A binder for this site on an IS30 family transposase from Bacillota had to reconcile two kinds of chemistry. The surface is mostly helical and mixes leucines, valines and aromatic rings with acidic and basic side chains. Covering nonpolar groups is generally favorable, but taking water away from a charge is costly unless a suitable partner replaces it.

Target sequence: MRHKRLYGLSIAERPEVINRREEFGHREIDTVVGRKDSKAVLLTLDERSTRFRYIIKITGRSMSAVEEGIKALRKLYGKVFDSVFRSITSDNGSEFASLPQLLPGLPVYYAHPYSAYERGLNEKQNSLIRRFLPKGSSFDRVSADKILEIQNWINRLPRKSFAYASPEELFSAVLLDFAI

Starting design, a 69-residue minibinder: QLTPKEKLKLIIEKMINRLKENGIDEEKIEEFIEIAEKALEKVGENDLDAAFEAILKLIMIVLELFLDQ

Modelled complex:
Amino acid sequence: MRHKRLYGLSIAERPEVINRREEFGHREIDTVVGRKDSKAVLLTLDERSTRFRYIIKITGRSMSAVEEGIKALRKLYGKVFDSVFRSITSDNGSEFASLPQLLPGLPVYYAHPYSAYERGLNEKQNSLIRRFLPKGSSFDRVSADKILEIQNWINRLPRKSFAYASPEELFSAVLLDFAI
Amino acid sequence: QLTPKEKLKLIIEKMINRLKENGIDEEKIEEFIEIAEKALEKVGENDLDAAFEAILKLIMIVLELFLDQ
């Protein structure tokens, strides 16, 4: 029996500080798929310590589409990117195989199939998207403005575990400490 | 109690002071001030969402100025 080869570093090599969700800058990357015949998917990145979610619509579940999503993300942060991204954790999907090459110097960790690692953040955050885009929706005609609306709603939702602070409030507070 | 717009104004003042203390070129600081004043002008007195959006935009500009040094 041969295990599927990881595309990079194993999640088992990920420092414990990342597992605890206490340090800023560690992201989980995922795709959210729509209806079976929909080409477009949503690329998501969640910042683990604040639960801040970035969402972008990409043309498909492919390495080239993910590359374009990463380029958009890098353009959004510009020169600040390396200051606010410390790692990415991914499942071992083929669409994520090129992340280490796309992001040189940024640790990318891959989860083994069926491995027990924390996926509960992604599941909770994905369920919030489904309030706007129910299971069976096509993403092909969803506008960038609608994606931004969903992203803003998720990031502004007060979270009981944060004493009702929102992910946006926590995320901006961390970044503000760098600027003042 | 400070309104969201008043808090944004204080944050902008802190950003300007931080840029000066870090030796950012005076011309670039003047450009930042112009951008920040326009952003502040668009924020309603109690508009928390607009104030947060302005803060995030301005944070990114300040951090880029530090990195360009």

Binding was never measured, and all the structures and effects described here came from a model that predicts protein structure.

In the starting complex, helix 1 of the binder lay against the end of the target chain, with Ile11 touching target Leu176, and Lys14 and Arg18 reaching target Ile180. On helix 3, Ile59, Met60, Val62, Leu63 and Leu67 covered a largely nonpolar patch that included target Tyr77, Val80, Leu175 and Ala179. Binder Asp49 rested against target Arg156, and binder Asp68 formed a salt bridge with target Lys79.

Each step made one or two mutations in the reference, the best design up to that point, and was judged against it. The starting design was the first reference.

## Step 1: Position 18

Changing arginine 18 to methionine, in helix 1, was predicted to be deleterious. The arginine had lain against target Ile180 and hydrogen-bonded to its backbone, a bond that a methionine side chain cannot donate. Its loss may have mattered, but the variant could not be placed reliably on the target, so its new contacts were unknown. The reference stayed as it was.

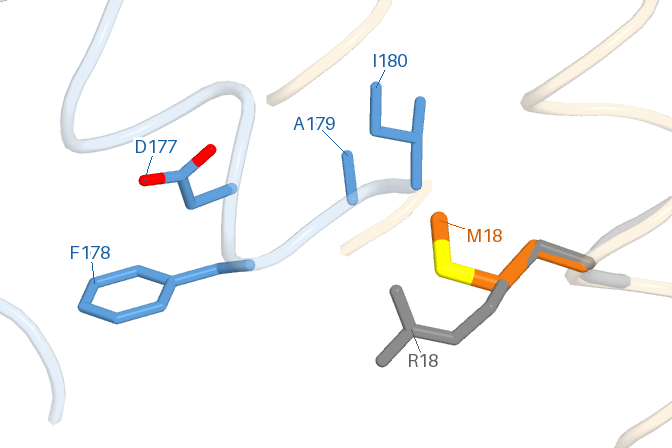
Arginine 18 to methionine, with the variant laid onto the earlier pose, showing the old side chain in gray, the new one in orange and target Asp177, Phe178, Ala179 and Ile180 in blue. Each close-up shows one of several predicted models, with close polar atoms joined by dashes; a bond that most other predictions lack is treated as absent in the text.

## Step 2: Positions 56 and 67

Two mutations in helix 3, leucine 56 to threonine and leucine 67 to aspartate, gave a predicted loss and were discarded. Leu67 had touched target Lys79 and Val80, whereas Leu56 had no consistent partner on the target. Again, the variant had no dependable pose. A carboxylate may have been unwelcome beside Val80, or threonine may have unsettled the binder's helix, but the two effects could not be separated.

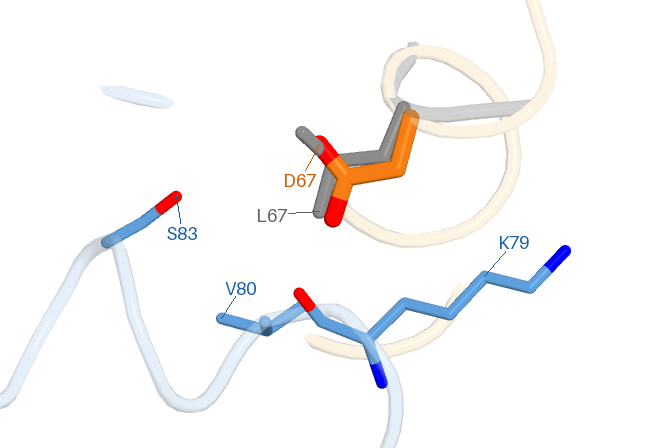
Leucine 67 to aspartate near target Lys79, Val80 and Ser83, with the variant superimposed on the earlier pose.

## Step 3: Positions 18 and 48

Arginine 18 to lysine, together with leucine 48 to alanine in helix 3, was predicted to boost binding. Where the arginine had engaged target Ile180, the lysine lay along Leu176, Asp177 and Ala179. Leu48 had made no lasting contact, but the backbone of Ala48 hydrogen-bonded to target Arg156.

Other contacts shifted too. Binder Met15 reached target Leu176, binder Phe52 met the target's own Phe52, and binder Asp49 traded its packing against target Arg156 for a hydrogen bond to Asn152. Binder Ile11 and Lys14 let go of their earlier partners. The gain may therefore have reflected a resettling of the whole binder, for which neither mutation could be credited alone. Both entered the new reference.

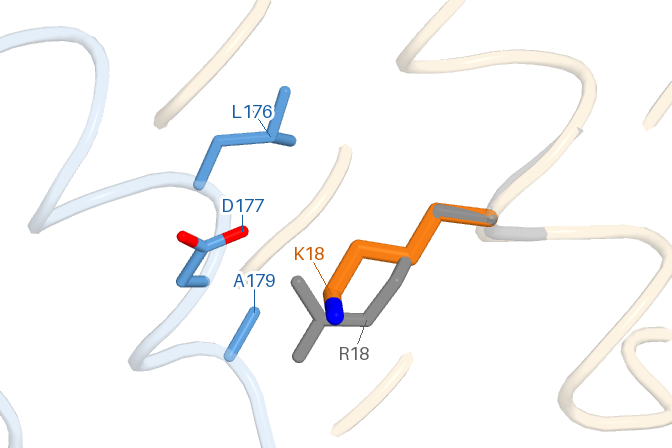
Arginine 18 to lysine beside target Leu176, Asp177 and Ala179, with the old binder laid onto the new pose.

## Step 4: Position 60

A predicted gain followed from methionine 60 to isoleucine, in helix 3, and the mutation was carried forward. In the reference, methionine had touched target Tyr77; isoleucine kept that contact and added Leu76. Being branched and less flexible, isoleucine may have fitted this nonpolar surface while giving up less freedom of movement.

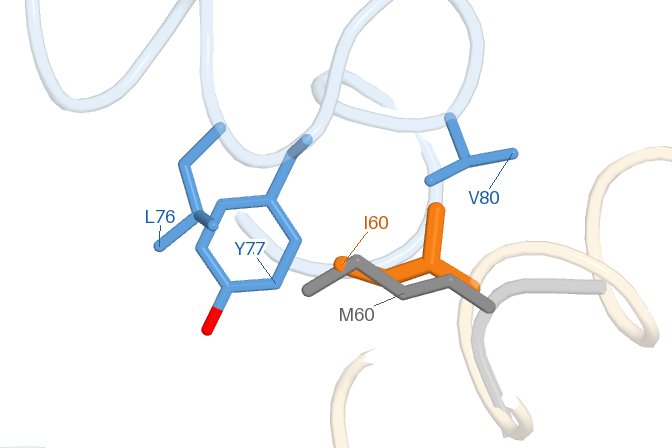
Methionine 60 to isoleucine, with target Leu76, Tyr77 and Val80.

## Step 5: Position 63

Leucine 63 to isoleucine, a turn further along helix 3, was predicted to be neutral and was not kept. The side chain stayed against target Val80 and exchanged Phe178 for Leu175 and Ala179. Nearby, binder Ile60 moved from target Leu76 to Val80, and binder Leu67 lost touch with target Lys79. One set of mostly nonpolar contacts seemed to have replaced another of similar worth.

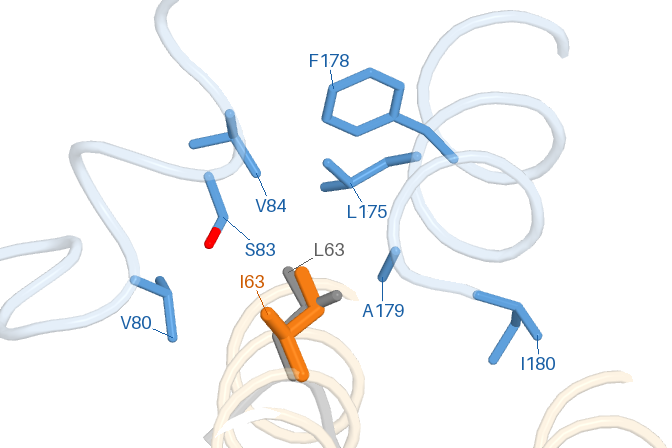
Leucine 63 to isoleucine among target residues including Val80, Leu175, Phe178 and Ala179.

## Step 6: Position 60

Shortening isoleucine 60 to valine was predicted to diminish binding, so isoleucine remained. Valine still touched target Tyr77 but no longer reached Leu76. It has the same branching with one carbon fewer, which suggested, together with the methionine result, that both shape and reach mattered here. The Leu76 contact was unlikely to be the whole explanation, since step 5 had lost it without penalty.

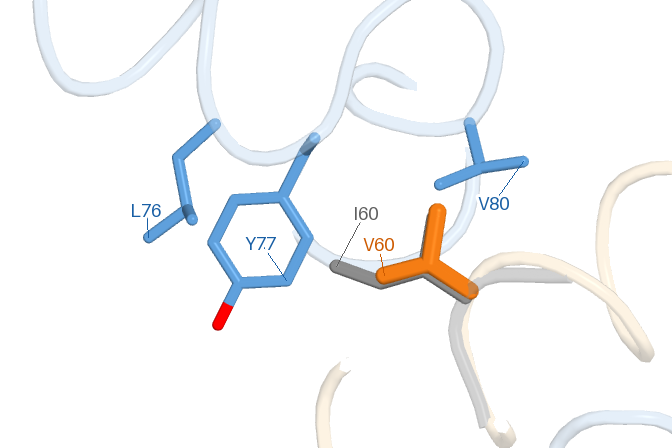
Isoleucine 60 to valine, with target Leu76, Tyr77 and Val80.

## Step 7: Positions 63 and 66

Pairing leucine 63 to isoleucine with phenylalanine 66 to valine, both in helix 3, left predicted binding about the same. Ile63 repeated its earlier exchange of partners, and Val66 touched target Ile180, where Phe66 had made no regular contact. Binder Lys7 gained a salt bridge to target Glu169, while Ile59 and Ile60 picked up target Leu176 and Val80, respectively. Against this, binder Lys14, Ile60 and Leu67 parted from target Leu176, Leu76 and Lys79. Gains and losses apparently cancelled, and neither mutation was retained.

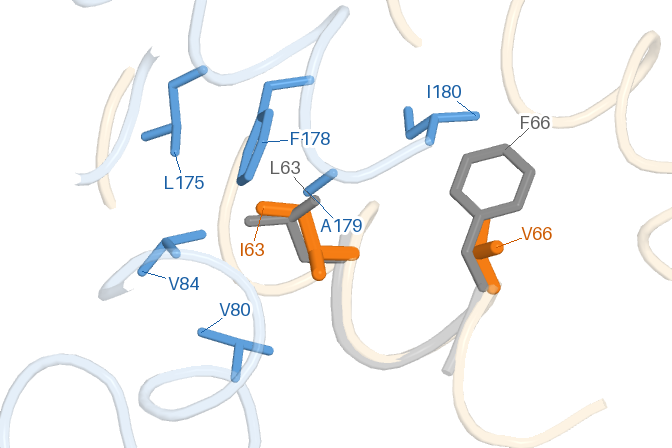
Leucine 63 to isoleucine and phenylalanine 66 to valine, near target Val80, Leu175, Ala179 and Ile180.

## Step 8: Positions 44 and 62

Glycine 44 to glutamate, in a loop, and valine 62 to alanine, in helix 3, were together predicted to be neutral. Position 44 did not engage the target in either form. Ala62 touched target Phe178, whereas Val62 had no persistent contact in this reference, but the addition brought no evident advantage. The reference was unchanged.

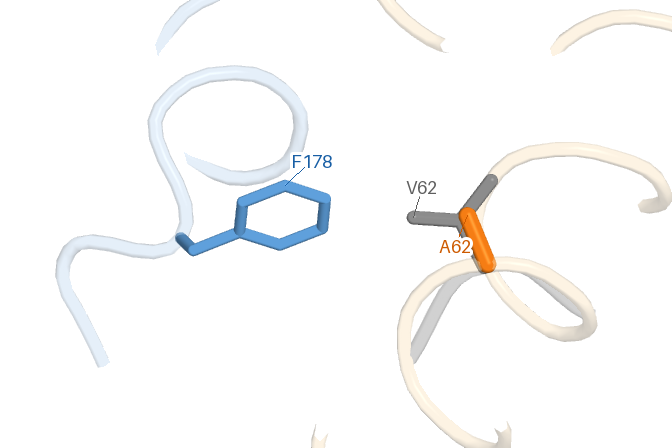
Valine 62 to alanine beside target Phe178.

## Step 9: Position 49

Mutating aspartate 49 to proline, in helix 3, produced a predicted loss and was rejected. In the reference, the aspartate hydrogen-bonded to target Asn152 and formed a salt bridge with Arg156. Proline only grazed Asn152. The backbone bond from binder Ala48 to Arg156 also disappeared, as did the contact between binder Ile60 and target Leu76. With no charge, no hydrogen-bonding side chain and a constrained backbone, proline probably dismantled this polar anchor.

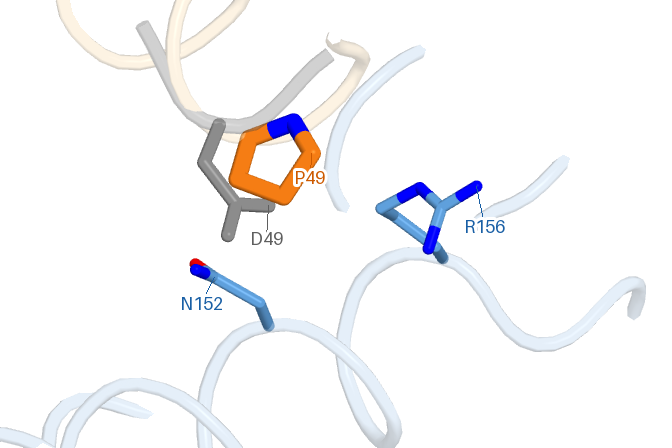
Aspartate 49 to proline, with target Asn152 and Arg156.

## Step 10: Positions 18 and 52

Lysine 18 to leucine, combined with phenylalanine 52 to tyrosine in helix 3, was predicted to be strongly deleterious, and both were dropped. Leu18 kept the contact with target Leu176 and added Ile180, but lacked the salt bridge that lysine made to Asp177 in the reference. Tyr52 lay against target Phe52 and Glu168, just as phenylalanine had. Binder Asp49 gained packing against target Asn152, while Ala48 lost its bond to target Arg156.

A preference for positive charge at position 18 would fit both this result and step 1. However, the tyrosine hydroxyl could also have carried a cost.

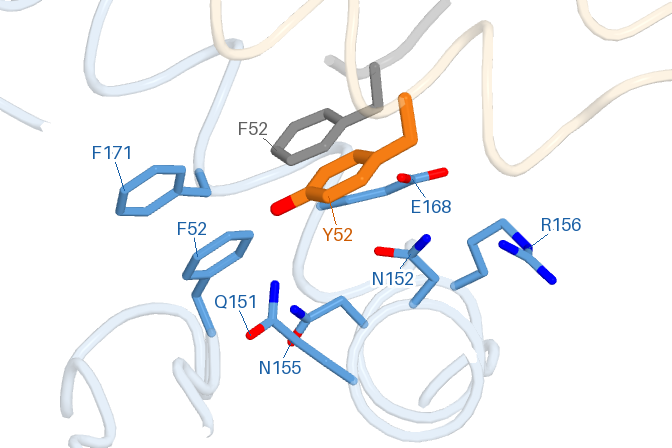
Binder phenylalanine 52 to tyrosine among target residues including Phe52, Asn152, Arg156 and Glu168.

## Step 11: Position 1

Predicted binding was essentially unmoved by glutamine 1 to serine, which was not adopted. Neither residue, at the tip of the binder chain, held on to the target. Binder Lys14 and Ile60 lost their respective contacts with target Leu176 and Leu76, suggesting that these were marginal.

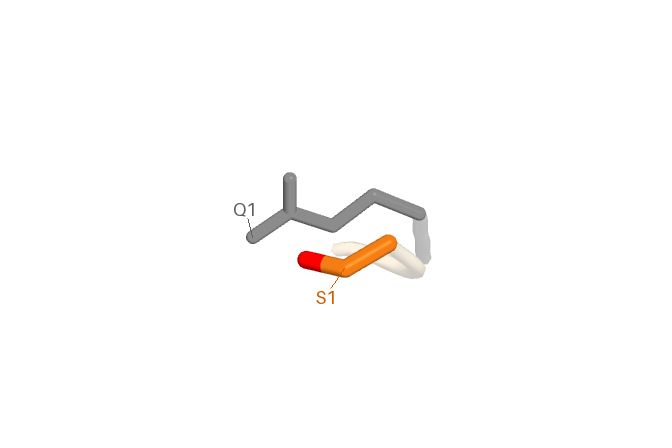
Glutamine 1 to serine, with no target residue close enough to be drawn.

## Step 12: Positions 11 and 14

In helix 1, isoleucine 11 to methionine and lysine 14 to arginine were jointly predicted to be beneficial. Ile11 had only brushed target Leu176, whereas the longer methionine settled against Ser172. Arg14 kept the lysine's contact with target Leu176 and added a salt bridge to Asp177. Elsewhere, binder Lys7 paired with target Glu169, Lys18 gained packing against target Asp177, and Ile59 met target Leu176, although Ile60 left target Leu76.

Helix 1 appeared to match the acidic side of the site more fully, though the share of each mutation was unknown. This variant became the reference.

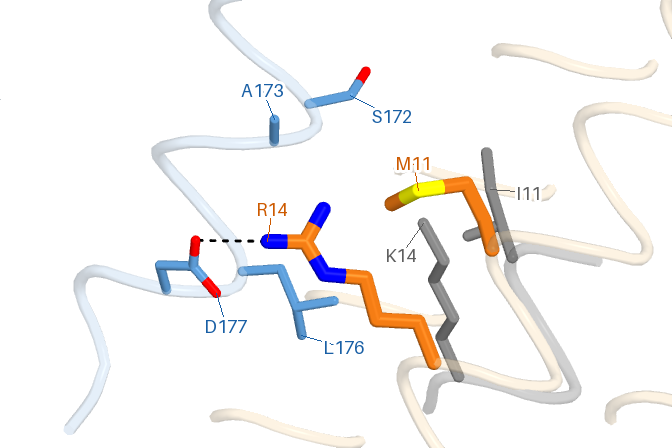
Isoleucine 11 to methionine and lysine 14 to arginine, with target Ser172, Ala173, Leu176 and Asp177.

## Step 13: Positions 49 and 60

Aspartate 49 to serine with isoleucine 60 to valine brought a large predicted loss, and the reference stood. Serine preserved the hydrogen bond to target Asn152 but not the salt bridge to Arg156. Valine touched target Tyr77 as isoleucine had, so the contacts revealed no cost there, although this mutation had been unfavorable on its own. Both changes plausibly contributed, and the missing negative charge echoed the proline result.

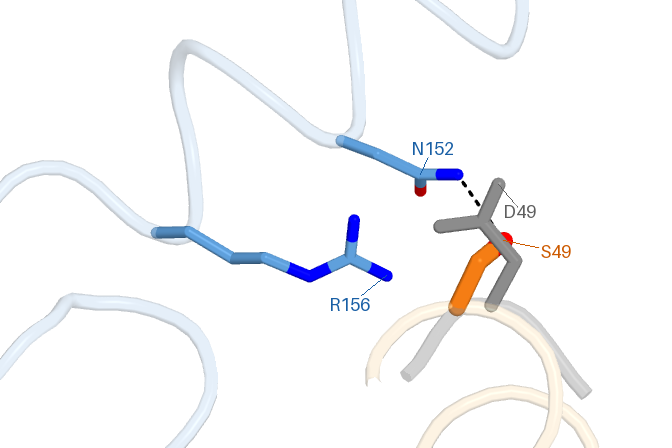
Aspartate 49 to serine, with target Asn152 and Arg156.

## Step 14: Position 35

Isoleucine 35 to lysine, in helix 2, was predicted to be neutral and was left behind. Neither side chain had a stable contact with the target, which probably explained why so large a chemical change mattered so little.

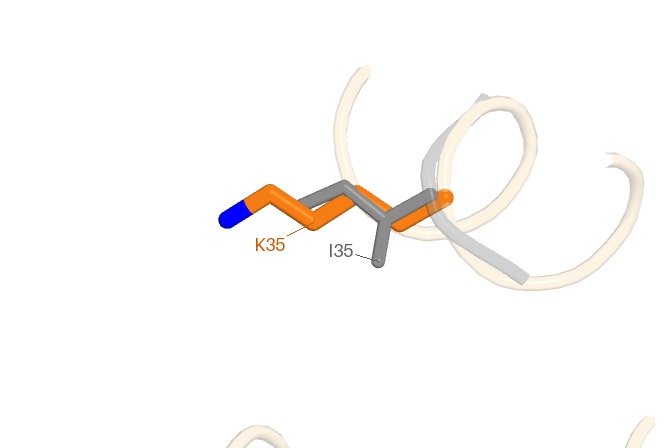
Isoleucine 35 to lysine, with no target residue near enough to show.

## Step 15: Position 67

Changing leucine 67 to glutamine made no appreciable difference to predicted binding, so leucine stayed. Glutamine retained the contact with target Val80 and gave up Lys79. This position near the end of helix 3 thus seemed to tolerate an uncharged polar side chain, leaving open whether aspartate had caused the loss in step 2.

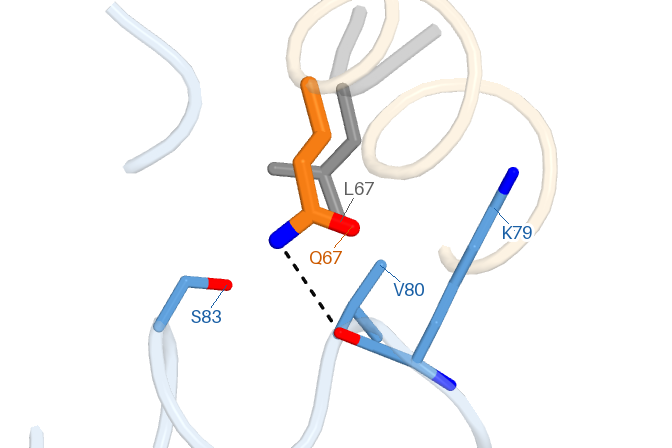
Leucine 67 to glutamine near target Lys79, Val80 and Ser83.

## The resulting design

The best design overall was the reference from step 12, with a large predicted gain over the start and a confidently modelled interface. It carried isoleucine 11 to methionine, lysine 14 to arginine, arginine 18 to lysine, leucine 48 to alanine and methionine 60 to isoleucine.

Final sequence: QLTPKEKLKLMIERMINKLKENGIDEEKIEEFIEIAEKALEKVGENDADAAFEAILKLIIIVLELFLDQ

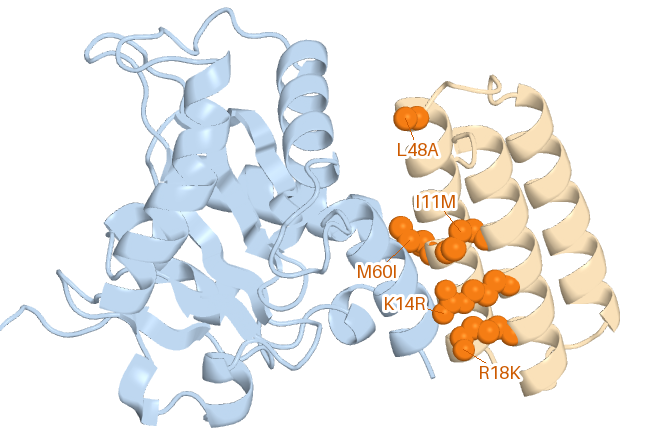
The whole final complex, with the target in pale blue, the binder in pale orange and the side chains that differ from the start as orange spheres.

On helix 1, the predictions favored basic side chains facing the target's acids, with Lys7 opposite Glu169 and both Arg14 and Lys18 at Asp177. Beside them, binder Met11 and Met15 covered target Ser172 and Leu176. Early in helix 3, they favored an aspartate at position 49 to engage target Asn152 and Arg156, accompanied by the backbone bond from Ala48 and by binder Phe52 against target Phe52 and Glu168.

Further along, the favored surface was nonpolar, with binder Ile59, Ile60, Leu63, Phe66 and Leu67 spread over the patch around target Tyr77, Val80, Leu175 and Ala179, and binder Glu64 and Asp68 meeting target Lys79. Position 60 preferred isoleucine to methionine or valine, whereas 63 accepted isoleucine and 67 accepted glutamine. The predictions argued against removing the negative charge at 49, placing a nonpolar residue at 18 or shrinking 60. Tyrosine at 52, threonine at 56 and aspartate at 67 also warranted caution, although each was tried only alongside another mutation.